# Shaping a minibinder against a rhodanese-like domain

The surface this binder covers is a patch of loops and helices on a rhodanese-like domain-containing protein from Nitrospinota. At its centre, a loop runs into a helix by way of a methionine and two glycines. Glycine has no side chain, so the backbone here lies open to contact, with charged residues and histidines around it.

Target sequence: MEHISADELHNRIATLSPEDLILDVRSPSEFNEGHIEGAQNTPHEEVTGEADSLKSHKTVYVHCKMGGRAKIAAEALQGAGLENIVCVSDGGMQRWIDMDWPVVK

The starting design, a helical minibinder of 78 residues: SERENIERARRFAERQIDRVLRRRRRYFERAGDYEAFLDFMDDVYYGALEEYRRIKEENGGRLSRRDKRRIRRALRPF

This is the structural model for those sequences.
């Protein structure tokens, strides 16, 4: 399973295709306070319930606030048989905020 | 290579994080407060990742004995 930083995700955003998905595994409250434009929110405890839907994407980039929940979620999805997961394990929305990168509500 | 050094440093940082989280997990489970555990996990990640990023930027991820001590020290309060 590939691991990237929040910085690497940010660098890739302009080249993501409509078939790629940014999956924000924070709480809905955290997501509503600000998230990456176009991200889908599924709390990290619930991601395996979305496994069939997530398989249909080319690449699913799993991210959270700092990387911990993303690692838990990505490992659960990999254990459920998904092969299209990239784990954002070094940073996340806190890095986005710290770098003043674009956030939507 | 620099990529290999960075990956080794990431794995080291994650092992230190996992060690801290494993040590404290039972406390949070007994308290029934998973949200507090998630906040704690974020704080541990923040501490370790600050030092890990410095290693990447300053020396291309080469993980010296001093760098390992810095990561461990950043996590000592946890």
């Amino acid at each position: 399973m590939e691991h990237i930083s929040a910085d690497e995700l940010h660098n890739r955003i302009a080249t993501l295709s409509p078939e790629d998905l940014i999956l924000d595994v924070r709480s809905p409250s955290e997501f509503n306070e600000g998230h990456i434009e176009g991200a889908q929110n599924t709390p990290h405890e619930e991601v395996t319930g979305e496994a069939d839907s997530l398989k249909s994407h080319k690449t699913v980039y799993v991210h959270c606030k700092m990387g911990g929940r993303a690692k838990i979620a990505a490992e659960a999805l990999q254990g459920a048989g998904l092969e299209n997961i990239v784990c954002v394990s070094d940073g996340g929305m806190q890095r986005w905020i710290d770098m003043d990168w674009p956030v939507v509500k | 290579s620099e990529r290999e050094n960075i990956e080794r440093a990431r794995r080291f940082a994650e092992r230190q994080i996992d060690r801290v989280l494993r040590r404290r997990r039972r406390y949070f489970e007994r308290a029934g407060d998973y949200e507090a555990f998630l906040d704690f996990m974020d704080d541990v990640y923040y501490g370790a990742l600050e030092e890990y990023r410095r290693i990447k930027e300053e020396n291309g991820g080469r993980l010296s004995r001093r760098d390992k001590r810095r990561i461990r020290r950043a996590l000592r309060p946890f």

All structures and effects on binding described here come from computation, with nothing measured in the lab.

The binder's second helix supplies most of the starting interface. Its Met41, Asp42, Tyr45 and Tyr46 cover the central stretch from target Met66 to Arg69. At one end, binder Tyr34 and Leu38 meet target His44; at the other, binder Leu49, Tyr52, Arg53 and Lys56 gather around target Asp90. The first helix reaches target His3 and Lys71.

Each design is made from, and compared with, the best one so far, called the template.

## Design 1: Tyr45Ile

Replacing binder Tyr45 with isoleucine is predicted to be severely damaging. In the template, this second-helix tyrosine lies against target Met66, Gly67 and Gly68, but the variant has no reliable modelled position on the target. A flat ring suits the exposed backbone of glycines, and a shorter, branched isoleucine probably cannot cover the same surface. Tyr45 stays.

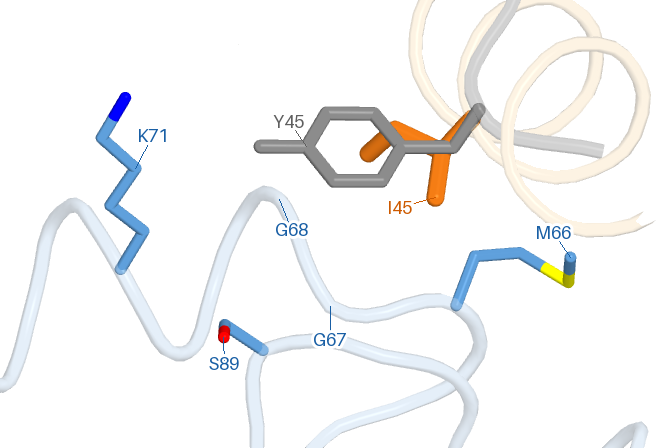
Tyr45Ile overlaid on the template's pose, with the old side chain in gray, the new one in orange, and target residues including Met66, Gly67 and Gly68 in blue. Throughout, dashed lines are the polar contacts of just the one model drawn; a bond that most other predictions lack is treated as absent in the text.

## Design 2: Tyr34Leu and Leu49Tyr

Together, Tyr34Leu and Leu49Tyr are predicted to be highly damaging. Binder Tyr34 normally hydrogen bonds to target His44 and rests against it and Glu45, while Leu49, farther along the second helix, touches target Asp90. No convincing complex emerges for the variant. Leucine cannot make that hydrogen bond, and tyrosine may crowd the Asp90 loop, but the two effects cannot be separated. Neither change is kept.

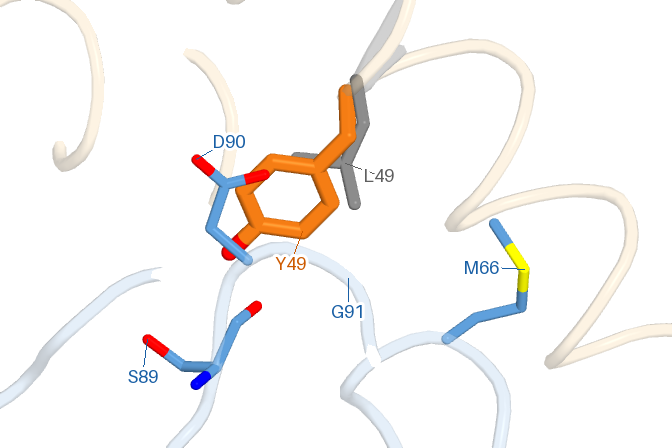
Leu49Tyr on the template's pose, beside target Met66, Ser89, Asp90 and Gly91.

## Design 3: Met41Ser and Leu49Lys

The prediction for Met41Ser with Leu49Lys is strongly damaging. Binder Met41 fits against Gly68, Arg69 and Ile72 on a target helix, offering a flexible, nonpolar surface that little serine can hardly replace. Lysine at binder position 49 might seem a good partner for target Asp90, yet the pair of changes leaves the binder without a dependable placement. Either could be responsible, and both are dropped.

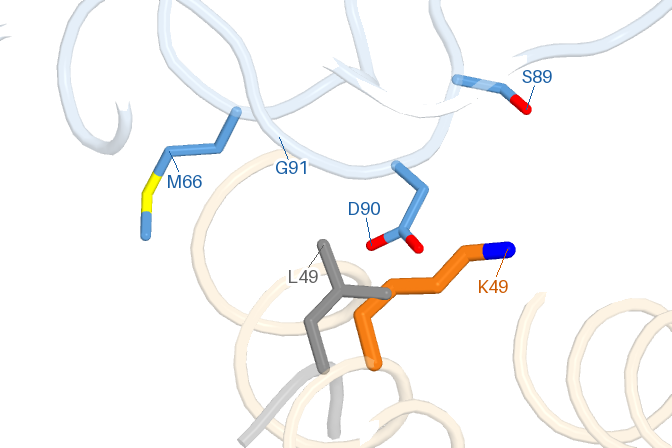
Leu49Lys with target Met66 and the loop from Ser89 to Gly91.

## Design 4: Tyr34Leu and Asp42Glu

Combining Tyr34Leu with Asp42Glu is predicted to be very damaging. In the template, binder Asp42 touches target Met66 and forms a salt bridge with Arg69. Glutamate keeps the charge but holds it one carbon farther out, which may spoil the fit. Leucine also removes the ring that meets target His44, and with the variant's placement uncertain, neither change can take the blame alone. The template stands.

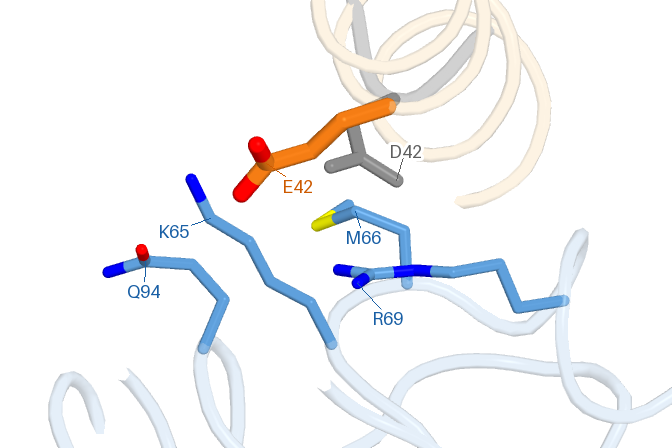
Asp42Glu superimposed on the template's pose, near target Lys65, Met66 and Arg69.

## Design 5: Tyr52Leu

Tyr52Leu is predicted to be advantageous. The tyrosine, on the binder's second helix, leans on target Asp90, whereas leucine only grazes it. Neighbouring binder Arg53 also loses its salt bridge to Asp90.

These losses do not explain the gain. Leucine favors helices and may steady this one, or the target loop may sit more comfortably without a bulky ring beside it. This design becomes the template, carrying Leu52 forward.

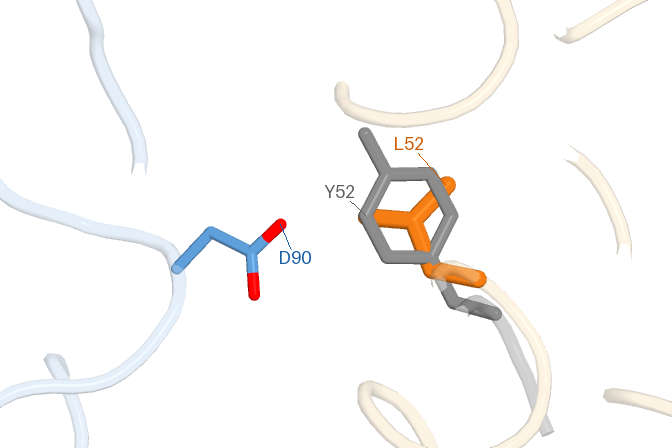
Tyr52Leu next to target Asp90.

## Design 6: Leu38Tyr

Swapping binder Leu38 for tyrosine is predicted to be damaging. The new ring keeps leucine's contacts with target His44 and Arg69 and adds a hydrogen bond to His44. Elsewhere, binder Asp42 now touches target Lys65, and binder Leu49 reaches target Met66.

However, binder Tyr34, a helical turn away, loses its hydrogen bond and its contact with target His44 and Glu45. The two tyrosines appear to compete for one site, and the larger residue may shift how the helix sits. The template keeps Leu38.

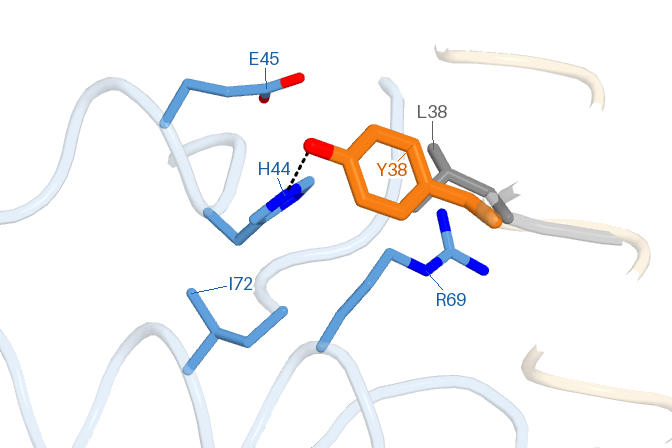
Leu38Tyr among target His44, Glu45, Arg69 and Ile72.

## Design 7: Asp42Lys and Leu49His

Asp42Lys plus Leu49His comes out as severely damaging in the prediction. Lysine puts a positive charge where the binder's aspartate pairs with target Arg69, and histidine brings a polar ring to leucine's place beside target Asp90. No trustworthy bound arrangement is found. Repulsion from Arg69 is a plausible cause, though this pair does not isolate it. Both changes are discarded.

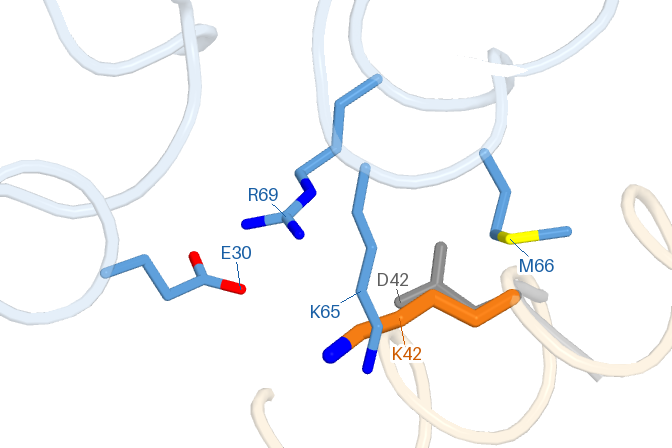
Asp42Lys placed on the template's pose, with target Glu30, Lys65, Met66 and Arg69.

## Design 8: Tyr46Glu and Leu49Asn

Tyr46Glu and Leu49Asn are jointly predicted to be advantageous. Binder Glu46 rests on target Met66, as the tyrosine did. Binder Asn49 keeps the contact with target Asp90 and adds a hydrogen bond to the backbone of Met66. A short amide suits such a site, because loops often leave backbone groups free to pair.

On the first helix, binder Arg3 gains a salt bridge with target Glu2, while binder Glu14 comes near the like charge of target Glu75. The backbone hydrogen bond is an appealing explanation, but the credit belongs to the pair of changes. Both join Leu52 in the new template.

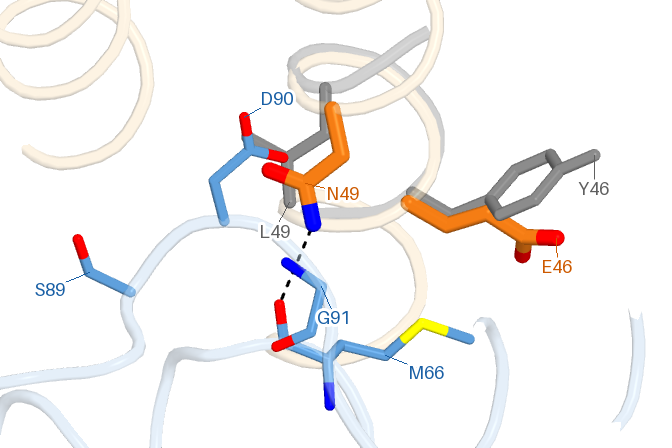
Leu49Asn and Tyr46Glu with target Met66, Ser89, Asp90 and Gly91.

## Design 9: Glu14Asp and Arg53Met

Making both Glu14Asp and Arg53Met is predicted to be highly damaging. Glu14, on the binder's first helix, lies against target Lys71 and forms a salt bridge with it; the shorter aspartate hardly reaches it. Methionine at binder position 53 preserves the contact with target Arg95 and removes a close pairing of positive charges, which looks harmless. The lost salt bridge is therefore the likelier cause, although it is not tested alone. Neither change survives.

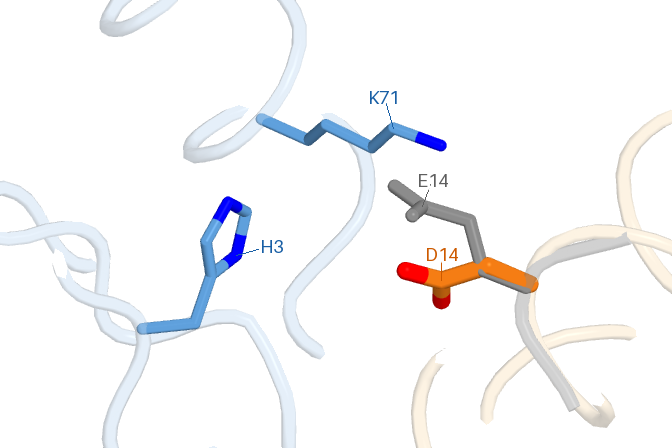
Glu14Asp alongside target His3 and Lys71.

## Design 10: Asp42Gln

On its own, Asp42Gln is predicted to be severely damaging. Glutamine is longer than aspartate and neutral, so it cannot reproduce the salt bridge with target Arg69 and may fit poorly against Met66. The binder no longer settles into a clear position. This single change shows that the aspartate matters to the modelled interface, probably through its charge, its short reach or both. Asp42 remains.

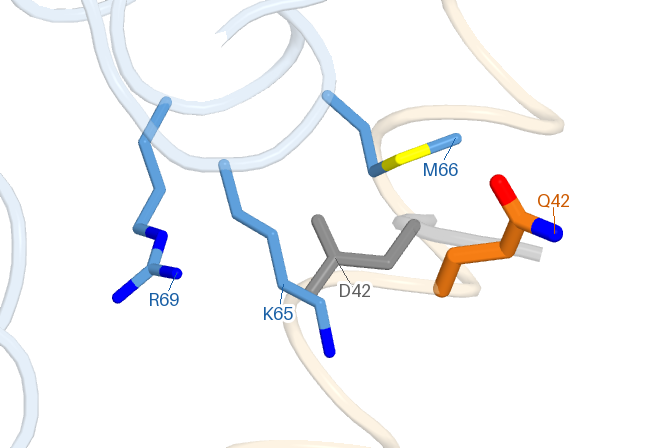
Asp42Gln facing target Lys65, Met66 and Arg69.

## Design 11: Glu35Gln and Ile71Val

Glu35Gln with Ile71Val is predicted to be tolerated, leaving things much as they were. Binder position 35 is on the second helix and position 71 on the third, and neither has a lasting contact with the target before or after. That probably explains why removing a charge and trimming a methyl group matter so little. With no gain, the template is unchanged.

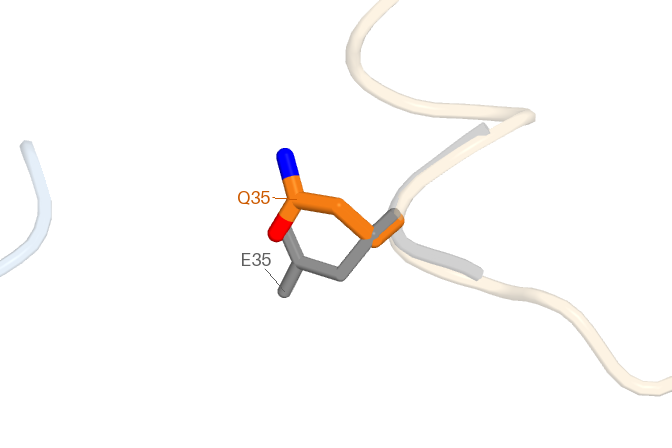
Glu35Gln, with no target residue close enough to draw.

## Design 12: Ala31Leu

The prediction for Ala31Leu is that it is tolerated, with no clear effect. Neither side chain engages the target from this spot on the binder's first helix, so the added nonpolar surface seems to have nothing there to cover. Alanine is retained.

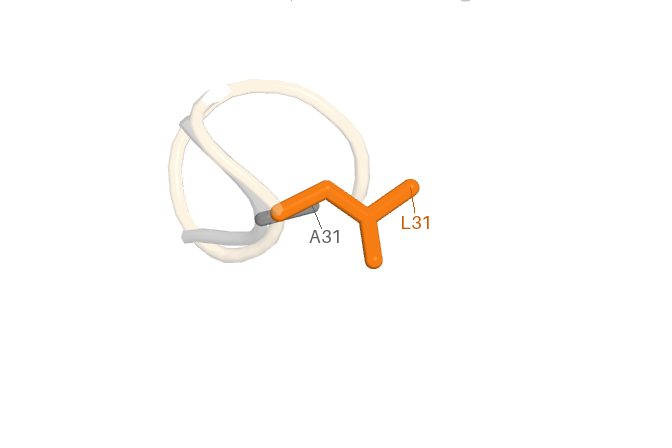
Ala31Leu, with no target residue in drawing range.

## Design 13: Phe12Trp and Val20Ile

Phe12Trp and Val20Ile together are predicted to be damaging. Neither first-helix position makes steady contact with the target in either design. Even so, binder Arg3 loses its salt bridge to target Glu2, and binder Glu14 is no longer close to target Glu75. Both replacements are larger, so they may alter the binder's internal packing and nudge the helix. The pair is set aside.

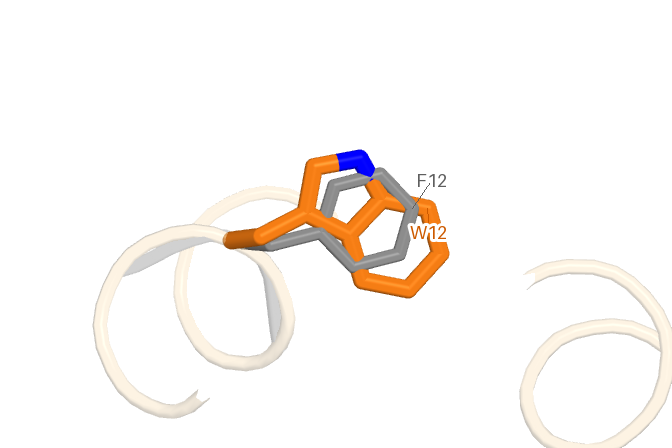
Phe12Trp, with no target residue near enough to show.

## Design 14: Tyr34Gln

Changing binder Tyr34 to glutamine is predicted to be tolerated, about level with the template. The tyrosine's hydrogen bond to target His44 disappears, and glutamine only brushes His44 and Glu45. These contacts apparently contribute less than their appearance suggests. That also cautions against blaming designs 2 and 4 on the missing tyrosine, although leucine may behave differently from glutamine. The template keeps Tyr34.

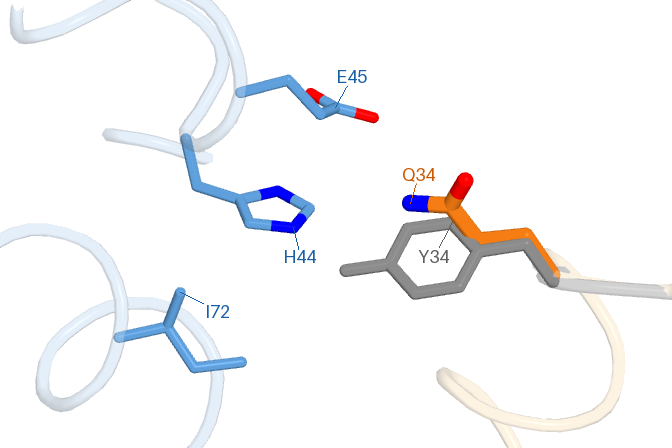
Tyr34Gln near target His44, Glu45 and Ile72.

## Design 15: Asp42Asn and Tyr45His

Pairing Asp42Asn with Tyr45His is predicted to be strongly damaging. Asparagine has roughly aspartate's shape but lacks the charge that attracts target Arg69. Histidine is still a ring, but a smaller, more polar one to lay over target Met66, Gly67 and Gly68. Mild as both swaps look, they yield no well-defined complex, and either or both could be the reason. Neither is adopted.

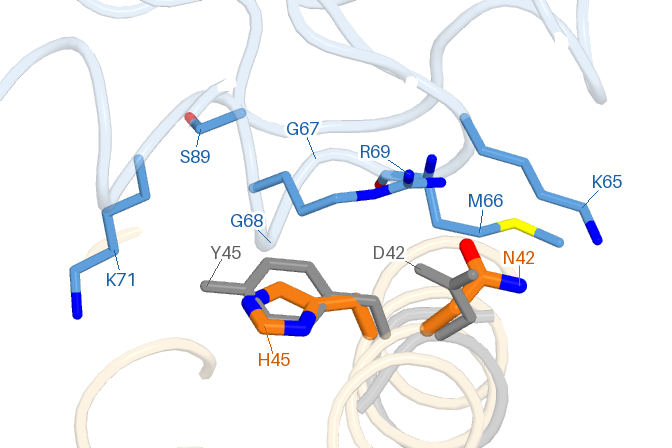
Tyr45His and Asp42Asn overlaid on the template's pose, along target Lys65 to Arg69.

## Design 16: Asn49Arg

Asn49Arg is predicted to be very damaging. The binder's asparagine hydrogen bonds to the backbone of target Met66 while touching Asp90; with arginine, the binder's placement becomes uncertain. Arginine could in principle pair with Asp90, but it is probably too long for the space between these loops, where compact leucine and asparagine both fit. Asn49 stays.

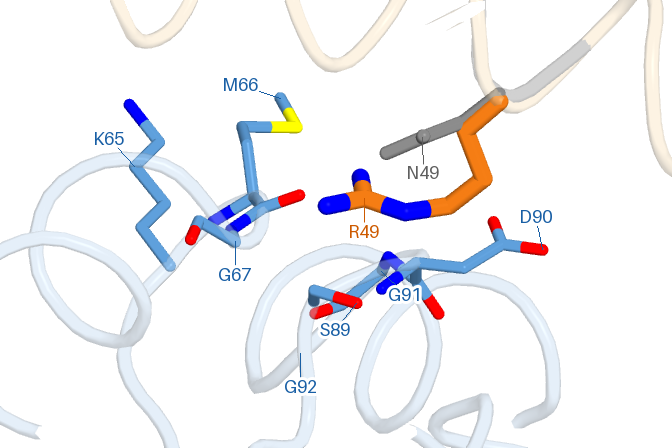
Asn49Arg on the template's pose, with target Lys65 to Gly67 and Ser89 to Gly92.

## Design 17: Arg22Glu

The charge reversal Arg22Glu is predicted to be tolerated, making little difference. This position on the binder's first helix has no persistent target contact with either residue. The salt bridge from binder Arg3 to target Glu2 is lost without evident cost, which suggests that it is dispensable and that its loss alone does not explain design 13. The change is not carried forward.

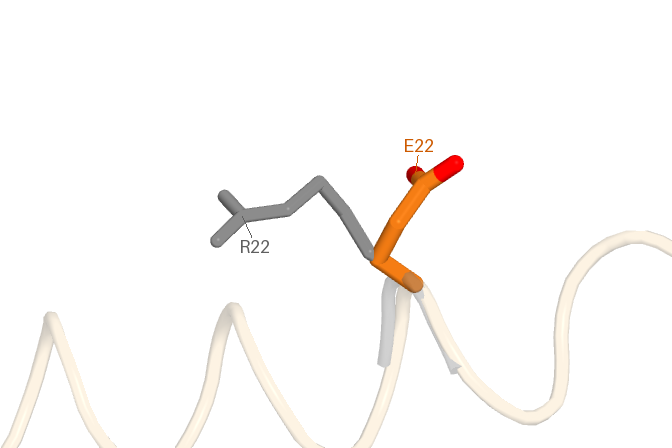
Arg22Glu, with no target residue close enough to appear.

## Design 18: Ala13Ile and Asn49Glu

Ala13Ile combined with Asn49Glu is predicted to be severely damaging. Unlike asparagine, glutamate at binder position 49 cannot donate a side-chain hydrogen bond, and it brings a negative charge next to target Asp90. Binder Ala13 has no steady target contact, but a bulky isoleucine could disturb the packing of the first helix. There is no reliable complex to help distinguish these possibilities, and both changes are dropped.

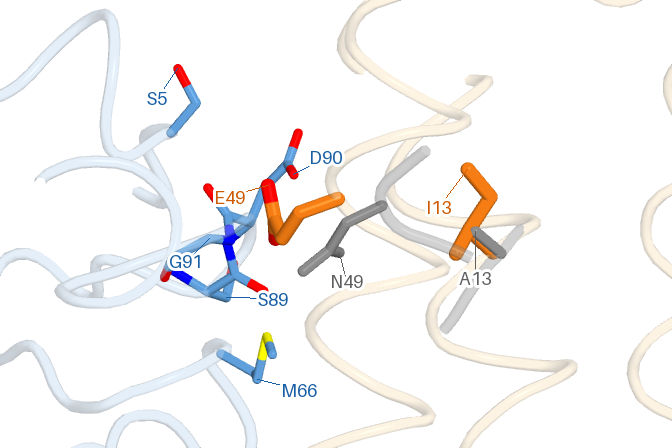
Asn49Glu and Ala13Ile superimposed on the template's pose, with target residues including Ser5, Met66 and Asp90.

## Design 19: Asp42Asn and Leu52Pro

Asp42Asn with Leu52Pro is highly damaging in the prediction. The first change removes the charge that pairs with target Arg69. The second replaces a residue that only skims target Asp90, but proline interrupts backbone hydrogen bonding and may kink the binder's main contact helix. Either could explain why no convincing bound position is found. The template holds.

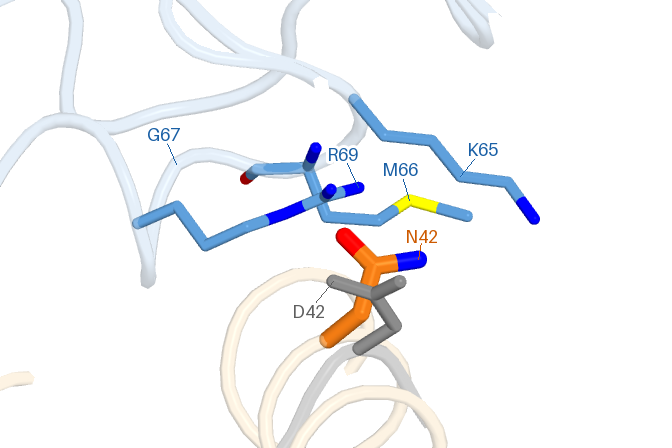
Asp42Asn placed on the template's pose, near target Lys65, Met66, Gly67 and Arg69.

## What this target wants from a binder

The best design overall is design 8, which carries Tyr46Glu, Leu49Asn and Tyr52Leu. Its interface is modelled with confidence, and it is predicted to be a large improvement on the start.

Final sequence: SERENIERARRFAERQIDRVLRRRRRYFERAGDYEAFLDFMDDVYEGANEELRRIKEENGGRLSRRDKRRIRRALRPF

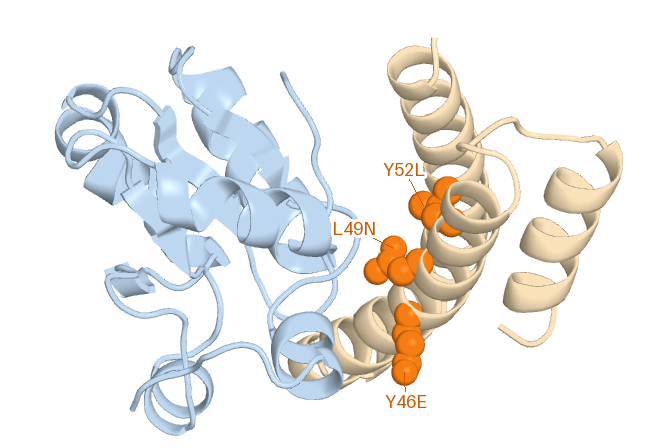
The whole final complex, with the target in pale blue, the binder in pale orange and the side chains that differ from the start as orange spheres.

The predictions favor a helix fitted closely to the target's stretch from Met66 to Arg69. Single changes give the clearest evidence at three binder positions: a short, acidic aspartate at 42 for target Arg69, a broad tyrosine ring at 45 over the glycines, and a compact residue at 49, where asparagine can hydrogen bond to the Met66 backbone.

Around that centre, they prefer leucine to tyrosine at binder positions 38 and 52. Paired changes give more tentative support to methionine at 41, glutamate at 46, and a glutamate at 14 long enough to reach target Lys71. Binder position 34 accepts glutamine, and the changes tried at 22, 31, 35 and 71 make little difference.

The predictions argue against neutralizing or lengthening binder Asp42, shrinking Tyr45, or placing a long or charged residue at 49. Extra bulk at 12, 13 or 20 and proline in the contact helix also appear only in designs that fare worse. On this surface, a complementary charge seems to help only when the side chain carrying it also fits.